# Mutating a minibinder against a bacterial DUF4186 domain-containing protein

The target is a DUF4186 domain-containing protein from bacteria.

Target sequence: MSELDRLFQRLDASTFRRRFRLGSKERQYCLEKGPEVIDRHAADFIAQRLAAAEPRNDGKQTPMRGHPVFIAQHATATCCRGCLEKWHRIAAHQPLSAQQQRYIVTVIHAWLVKEMNR

Starting binder sequence: MSKIEEFLEEFFEKLDEFKKKDPEFKDAAEDFEDNEETAMFDLKDKNKKKFIKALEKKFKKKHPKYYKEILKIAKKYLKI

The predicted pose of the binder on its target:
Amino acid sequence: MSELDRLFQRLDASTFRRRFRLGSKERQYCLEKGPEVIDRHAADFIAQRLAAAEPRNDGKQTPMRGHPVFIAQHATATCCRGCLEKWHRIAAHQPLSAQQQRYIVTVIHAWLVKEMNR
Amino acid sequence: MSKIEEFLEEFFEKLDEFKKKDPEFKDAAEDFEDNEETAMFDLKDKNKKKFIKALEKKFKKKHPKYYKEILKIAKKYLKI
């Protein structure tokens, strides 16, 4: 069983995390943009909103709705630095490395693929 | 993590713990979760009072010990 499969098993055990779903507008947006564009949006959001050691607007780092990536971030606990530390063992109060940012985008991508195939 | 998101995660973790112990609580908790989803994700001042009243209505009479623990979490995060 892969590390990502273990993560998704842990997330599914959480009532809060497993309730996030894409609605029809978000699904259509994913279909219209395609996976490469969505991954680029995810990378931009992570770099702009989360990557700094002390991200601005702590506690509201990721909107609760509006973009499929935002929903995926809440579903995968990649939505704030506290969540990244608790669920992904990525230390708060240090900048995210490029490797850490790529990992986060991979997690978001995997959730969106699972959700789109649901 | 916002105070709202911290509250929601801790709140649901506690509900999940209690659901494992008590099937009647599990039924009540799942019904509460289904009916209060919007209020849970938008806990601004106008929705906090409504949310607390919904907790009381659902749990206080039939599940007073679980209600007490859940209310502690809400007071910790929501300034109520």

All structures and outcomes here come from comparing computer predictions, not from measurements.

## Step 1: D to V at position 34

Binder D34 sits in helix 2, with no assignable contacts because the starting design has no reliable placement on the target. Predicted affinity after the mutation stands about level with that of the start. Replacing a charge with a small hydrophobic group leaves the placement unresolved, and the starting design remains the current lead.

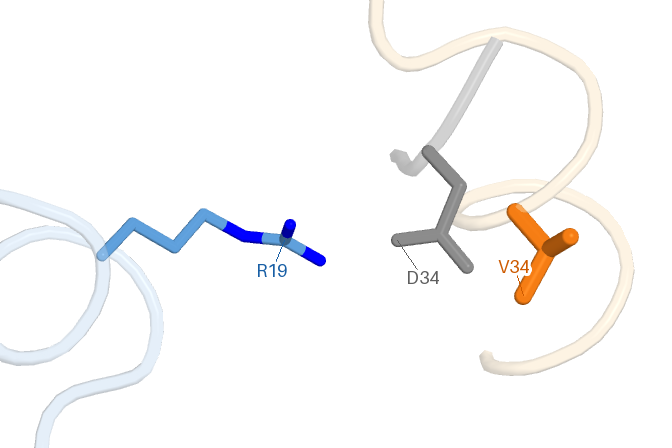
D to V at position 34 near target R19, with the old side chain gray, the new one orange and target residues blue. Only one of the repeated predictions is pictured each time, with dashes for its possible hydrogen bonds; the text goes by what most predictions agree on, which may be fewer bonds.

## Step 2: K to T at position 19

Binder K19 lies in helix 1, its partners likewise unknown. In short, binding is likely worse, and the mutation is dropped. Threonine suits helices less well than lysine, which may matter, but there are no dependable contacts to explain the result.

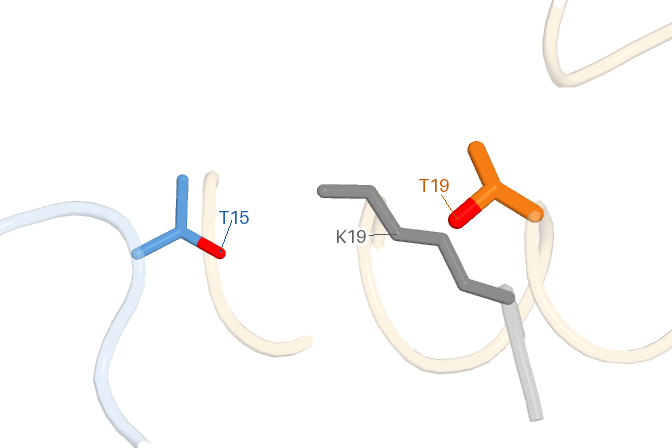
K to T at position 19, with target T15.

## Step 3: E to L at position 9

Binder E9, also in helix 1, has no defined partner either. Against the current lead, the leucine variant is predicted to be weaker. Its placement stays uncertain, so the cause is unclear, and E9 is retained.

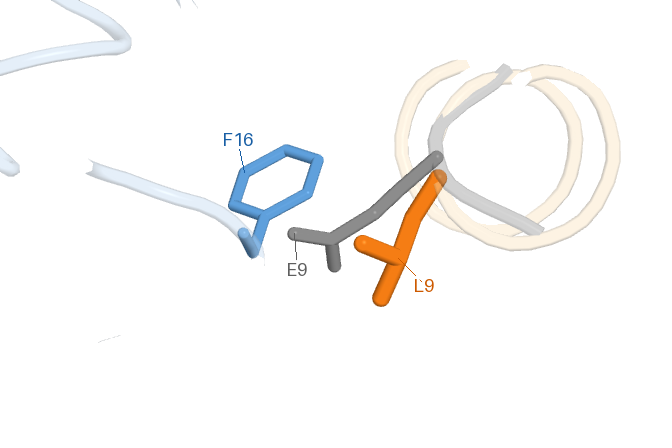
E to L at position 9 near target F16, with the old binder laid onto the new pose.

## Step 4: F to E at position 41

Binder F41 is an aromatic residue in helix 2 with no established contacts. Carrying glutamate here, the modelled complex appears more stable, and this variant becomes the current lead. The binder now has a credible placement, although E41 makes no consistent target contact. The benefit may be indirect, perhaps from removing a hydrophobic group that encourages competing arrangements.

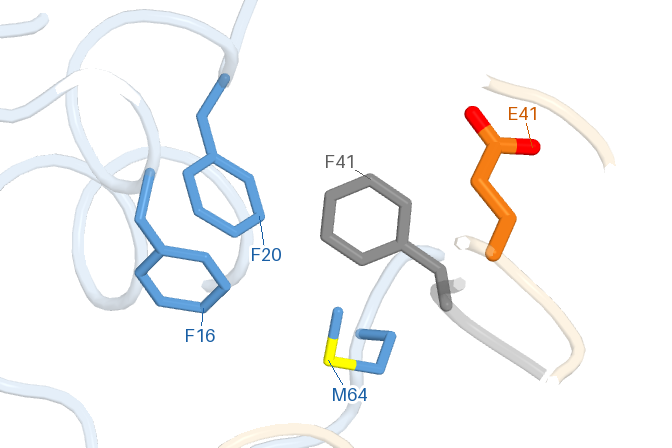
F to E at position 41, with target F16, F20 and M64.

## Step 5: K to N at position 44

Binder K44 occupies a loop and has no lasting contact with the target. Predicted affinity after the mutation falls below that of the current lead, so lysine stays. N44 also finds no partner, while binder E41 gains a salt bridge to target R19. These contacts do not account for the decline.

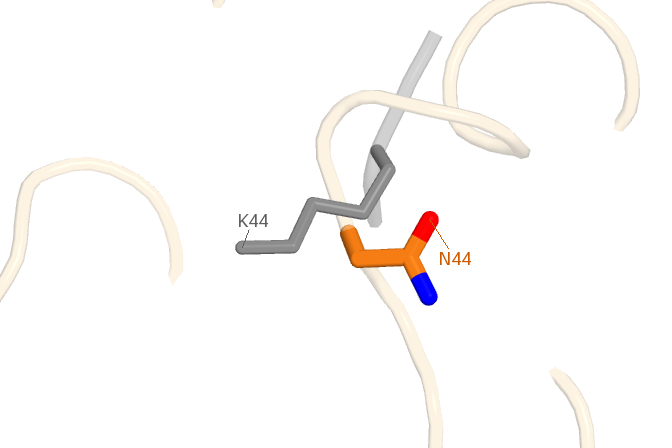
K to N at position 44, with no target residue close enough to draw.

## Step 6: L to Y at position 8

Binder L8, in helix 1, rests against target F16. The likely result of tyrosine here is worse binding, and the mutation is set aside. The binder loses its defined placement, suggesting that the larger ring fits poorly where leucine sits.

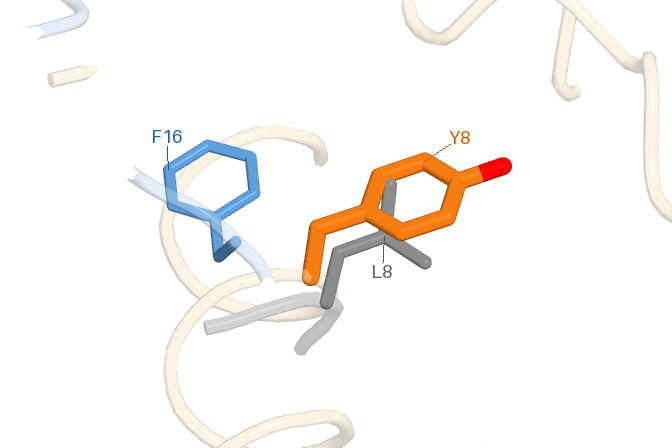
L to Y at position 8, with target F16.

## Step 7: M to D at position 1, E to F at position 6, D to E at position 16

At the binder's tip, M1 lies against target F16, C79 and C83 and shares a backbone hydrogen bond with G59. In helix 1, binder E6 has no regular partner, while D16 hydrogen-bonds to target T15. Compared with the current lead, the combination is predicted to be stronger, and all three mutations are carried forward.

The binder shifts. Its D1 only grazes target G59, K60 and Q61, its F6 covers target G82, C83 and K86, and its E16 leans on target T15. Binder S2 gains a hydrogen bond to the target G82 backbone, and binder E5 gains a salt bridge to target R17 and a hydrogen bond to H74. Binder E13 loses its salt bridge to target K86. The new aromatic packing plausibly helps, but no single mutation can take the credit.

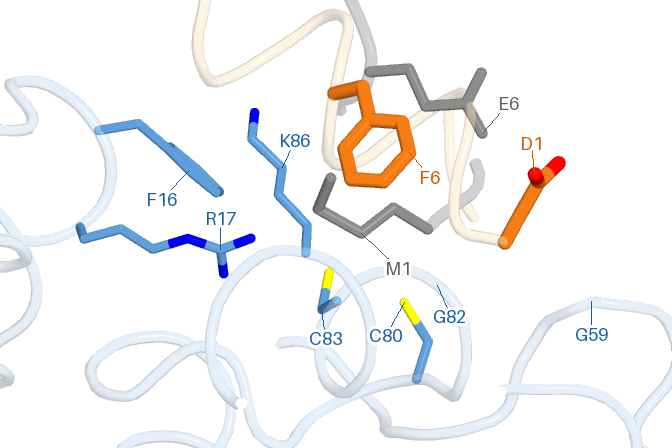
M to D at position 1 and E to F at position 6, with target residues including F16, G59, G82, C83 and K86.

## Step 8: E to N at position 33

Binder E33, in helix 2, just reaches target R19. With asparagine, the computed complex appears about as stable as the current lead, which is kept. N33 has no persistent contact, and binder K44 gains a backbone hydrogen bond with target K60, apparently to little net effect.

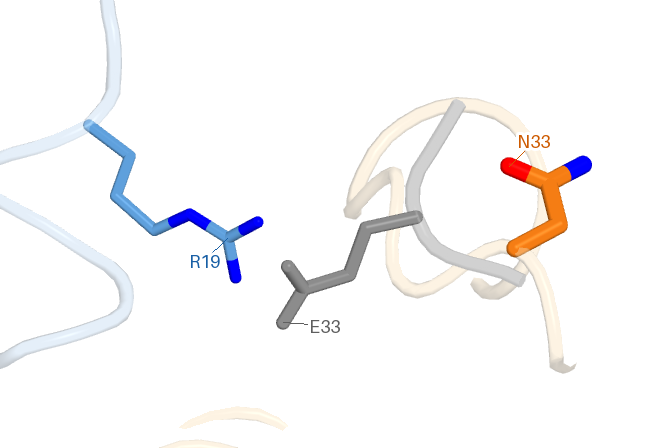
E to N at position 33, with target R19.

## Step 9: L to I at position 8

Binder L8 still sits against target F16. Predicted affinity with isoleucine stands far below that of the current lead, and leucine stays. The binder can no longer be placed reliably. Since the two side chains are the same size, shape is the likely issue: isoleucine branches nearer the backbone, which may disturb the packing or the helix.

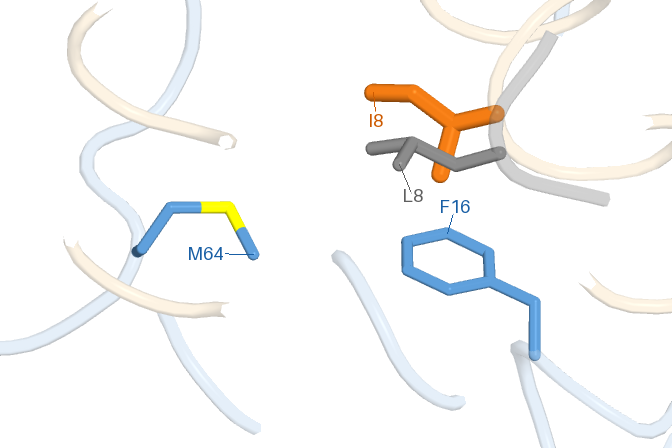
L to I at position 8, with target F16 and M64.

## Step 10: E to V at position 33

Binder E33 has only its glancing contact with target R19. The short version for valine is likely better binding, and the variant becomes the current lead. V33 also merely brushes R19. Binder E36 loses a salt bridge to that arginine, and binder M40 and K44 lose their packing against target M64, so the contacts leave the gain unexplained.

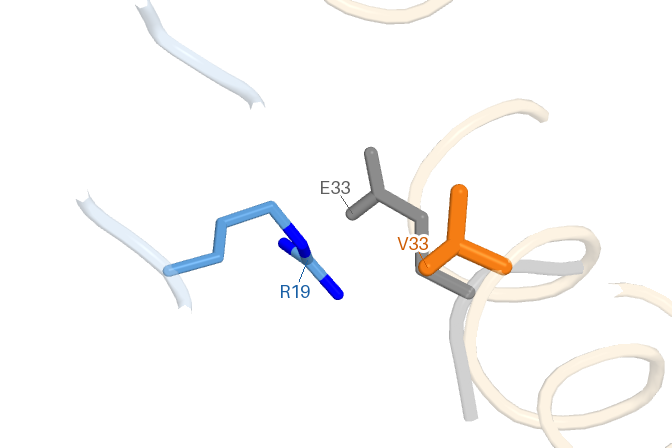
E to V at position 33, with target R19.

## Step 11: E to M at position 5, E to D at position 13, I to L at position 52

In helix 1, binder E5 forms a salt bridge with target R17, hydrogen-bonds to H74 and lies against C79 and C83. Binder E13 hydrogen-bonds to target T15, while I52, in the binder's helix 3, has no regular target contact. Against the current lead, the trio is computed to be stronger, and it is adopted.

Binder M5 nestles among target F16, M64, C79 and C83. Binder D13 keeps a hydrogen bond to target T15 and adds one to its backbone, while L52 remains unengaged. Flexible, nonpolar methionine probably suits its hydrophobic surroundings better than a charge does, though the mutations' effects cannot be separated.

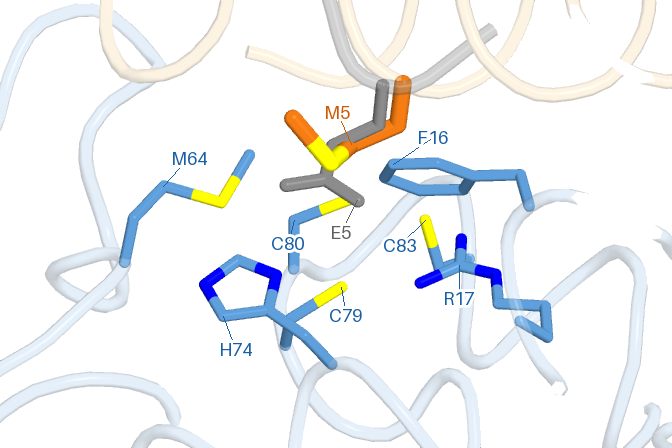
E to M at position 5, with target residues including F16, R17, M64, H74, C79 and C83.

## Step 12: E to D at position 9, F to I at position 12, K to Y at position 44

Binder E9 now lies against target F16, R17 and W87, forms salt bridges with R17 and K86, and hydrogen-bonds to W87. Binder F12, one helical turn along, contacts target T15, F16 and R19, and binder K44 hydrogen-bonds to the target D58 backbone. Carrying these mutations, the modelled complex appears far less stable than the current lead, and they are discarded. No dependable placement remains. Shorter reach at position 9 and the lost ring at position 12 could both contribute, as could the tyrosine.

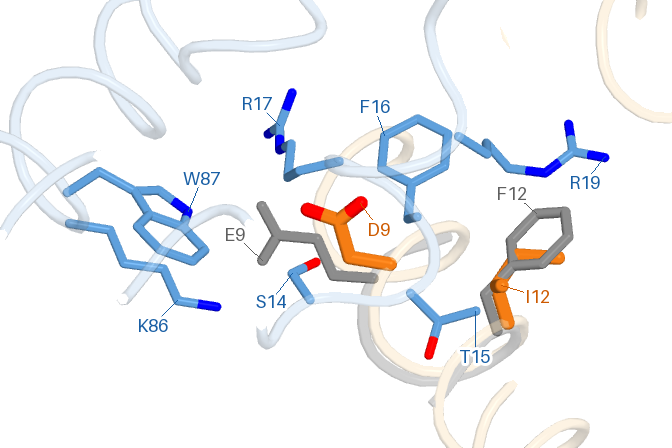
E to D at position 9 and F to I at position 12, laid onto the earlier pose, with target residues including F16, R17, R19 and W87.

## Step 13: L to M at position 8, E to A at position 9, E to Y at position 16

Binder L8 meets target F16, binder E9 links target R17, K86 and W87, and binder E16 now only skims target T15 and R18. Expected affinity after these mutations stands far below that of the current lead, so none is kept. The placement becomes uncertain. Alanine cannot make glutamate's polar contacts, a plausible cause that this combination does not isolate.

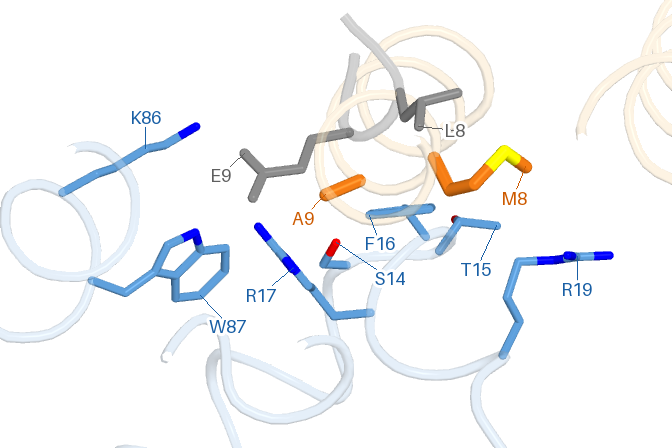
E to A at position 9 and L to M at position 8, laid onto the earlier pose, with target residues including F16, R17, K86 and W87.

## Step 14: S to E at position 2, M to W at position 5, D to P at position 13

Along the binder's helix 1, S2 hydrogen-bonds to the target G82 backbone, M5 occupies the hydrophobic patch, and D13 holds target T15. In brief, binding is likely far worse, and the current lead is unchanged. The variant has no trustworthy placement. Tryptophan may be too bulky, proline may distort the helix, and glutamate may fail to replace serine's hydrogen bond.

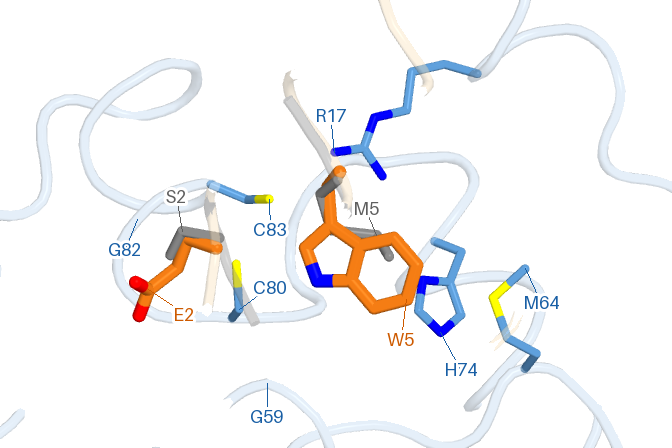
M to W at position 5 and S to E at position 2, with target residues including M64, H74, G82 and C83.

## Step 15: S to Q at position 2, L to Y at position 8, E to D at position 16

Binder S2 bonds to target G82, binder L8 adjoins target F16, and binder E16 lightly touches target T15 and R18. Relative to the current lead, this set is predicted to be much weaker and is rejected. Its placement is too uncertain to assign contacts. Tyrosine at position 8 is a reasonable suspect, since it is unfavorable alone in step 6.

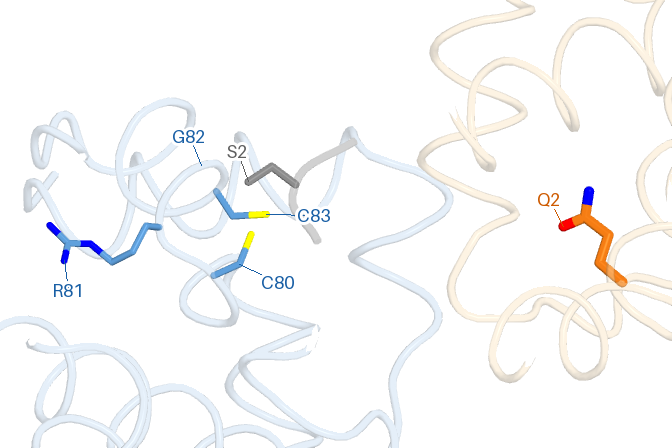
S to Q at position 2, laid onto the earlier pose, with target C80, R81, G82 and C83.

## Step 16: E to G at position 16

Binder E16 makes marginal contact with target T15 and R18. With glycine, the predicted complex appears less stable than the current lead, so glutamate stays. G16 has no sustained target contact. Because the lost contacts are so light, glycine's tendency to loosen helices may be part of the cost.

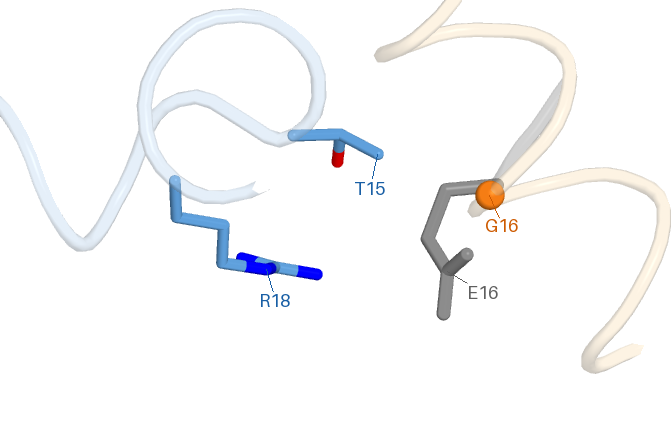
E to G at position 16, with target T15 and R18.

## Step 17: K to L at position 44

From its loop, binder K44 hydrogen-bonds to the target D58 backbone. Computed affinity after the mutation stands below that of the current lead, and lysine is retained. L44 gives up that bond and settles against target M64. A long, positively charged side chain may suit this loop, since asparagine also fares worse in step 5, before the bond is present.

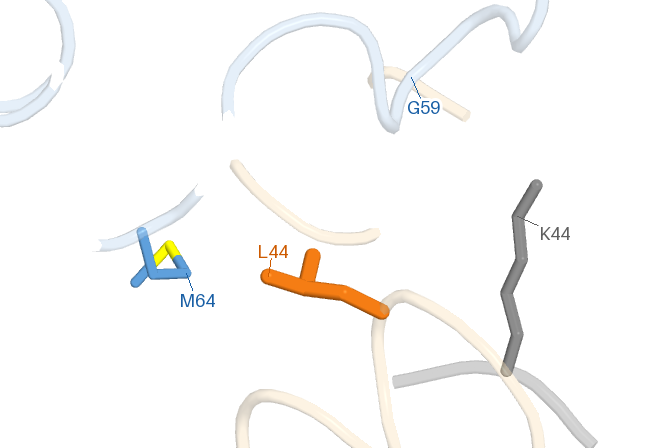
K to L at position 44 near target G59 and M64, with the old binder laid onto the new pose.

## Step 18: E to G at position 9

Binder E9 engages target F16, R17, K86 and W87. The likely outcome with glycine is far worse binding, and the mutation is dropped. The binder loses its reliable placement. This single change shows that the position matters, probably because glycine removes the salt bridges, hydrogen bond and packing while making the helix more flexible.

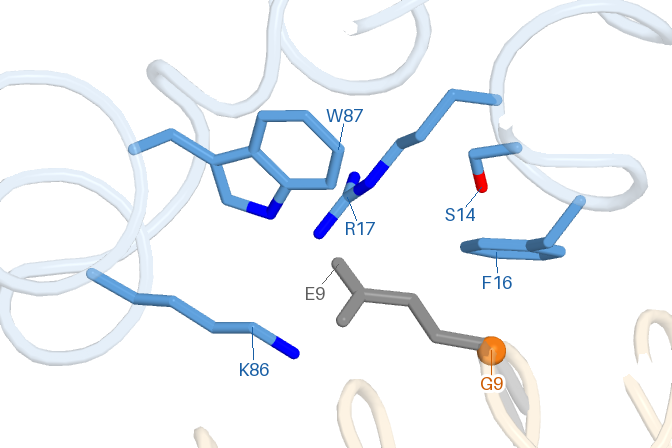
E to G at position 9, laid onto the earlier pose, with target S14, F16, R17, K86 and W87.

## Step 19: F to V at position 6, E to D at position 9, K to M at position 44

Binder F6 covers target G82, C83 and K86, binder E9 bridges target R17 and K86 beside W87, and binder K44 bonds to target D58. Against the current lead, the combination is predicted to be far weaker and is not adopted.

In a shifted pose, binder V6 reaches only target G82. Binder D9 keeps target R17 and W87 but loses K86 and F16, while binder M44 rests on target F16 and M64. Binder E10 gains a salt bridge to target K86, and binder K46 meets target G59. However, binder M5 loses target M64, and binder D13 loses its bonds to target T15. The smaller helix side chains may seat the binder less well, though the mutation at position 44 could share the blame.

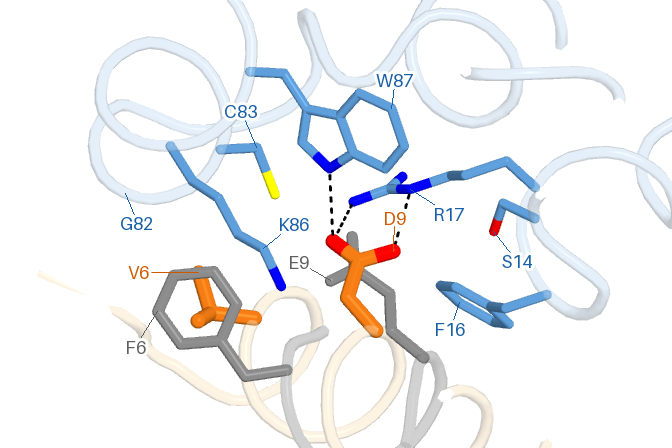
E to D at position 9 and F to V at position 6, with target residues including R17, G82, C83, K86 and W87.

## The final design and what the target wants

The best design is the one from step 11, predicted to bind far better than the start. It combines the mutations from steps 4, 7, 10 and 11, giving binder D1, M5, F6, D13, E16, V33, E41 and L52.

Final binder sequence: DSKIMFFLEEFFDKLEEFKKKDPEFKDAAEDFVDNEETAMEDLKDKNKKKFLKALEKKFKKKHPKYYKEILKIAKKYLKI

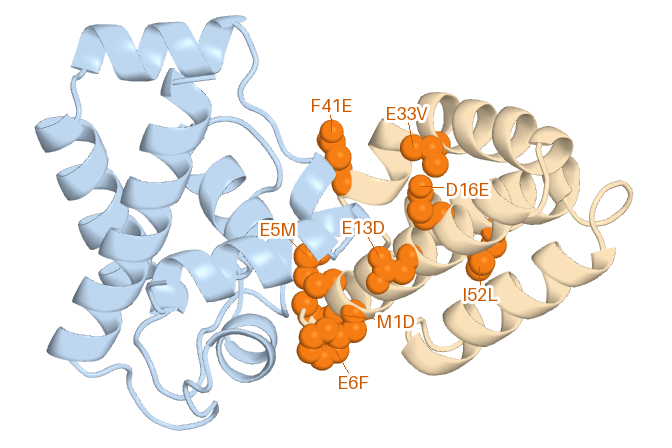
The whole final complex, with the target pale blue, the binder pale orange and side chains that differ from the start as orange spheres.

The predictions favor an interface carried by the binder's helix 1. Its M5, L8 and F12 gather around target F16, and its F6 lays an aromatic ring over target G82, C83 and K86. Beside this hydrophobic face, position 9 favors glutamate, with the charge and reach to join target R17, K86 and W87. Short polar side chains at positions 2 and 13 add hydrogen bonds to the target backbone. Single mutations support the choices at positions 8 and 9, whereas the others rest on contacts and combined changes.

Outside that helix, binder D1 shares a backbone hydrogen bond with target G59, and acidic binder E41 and D42 pair with target R65 and K60, respectively. Lysine is preferred at position 44, and valine at position 33 helps for reasons the contacts do not reveal.

The predictions argue against isoleucine or tyrosine at position 8, glycine at positions 9 and 16, and leucine or asparagine at position 44. They also disfavor combinations that shorten E9, remove the rings at positions 6 or 12, or put tryptophan at position 5 and proline at position 13.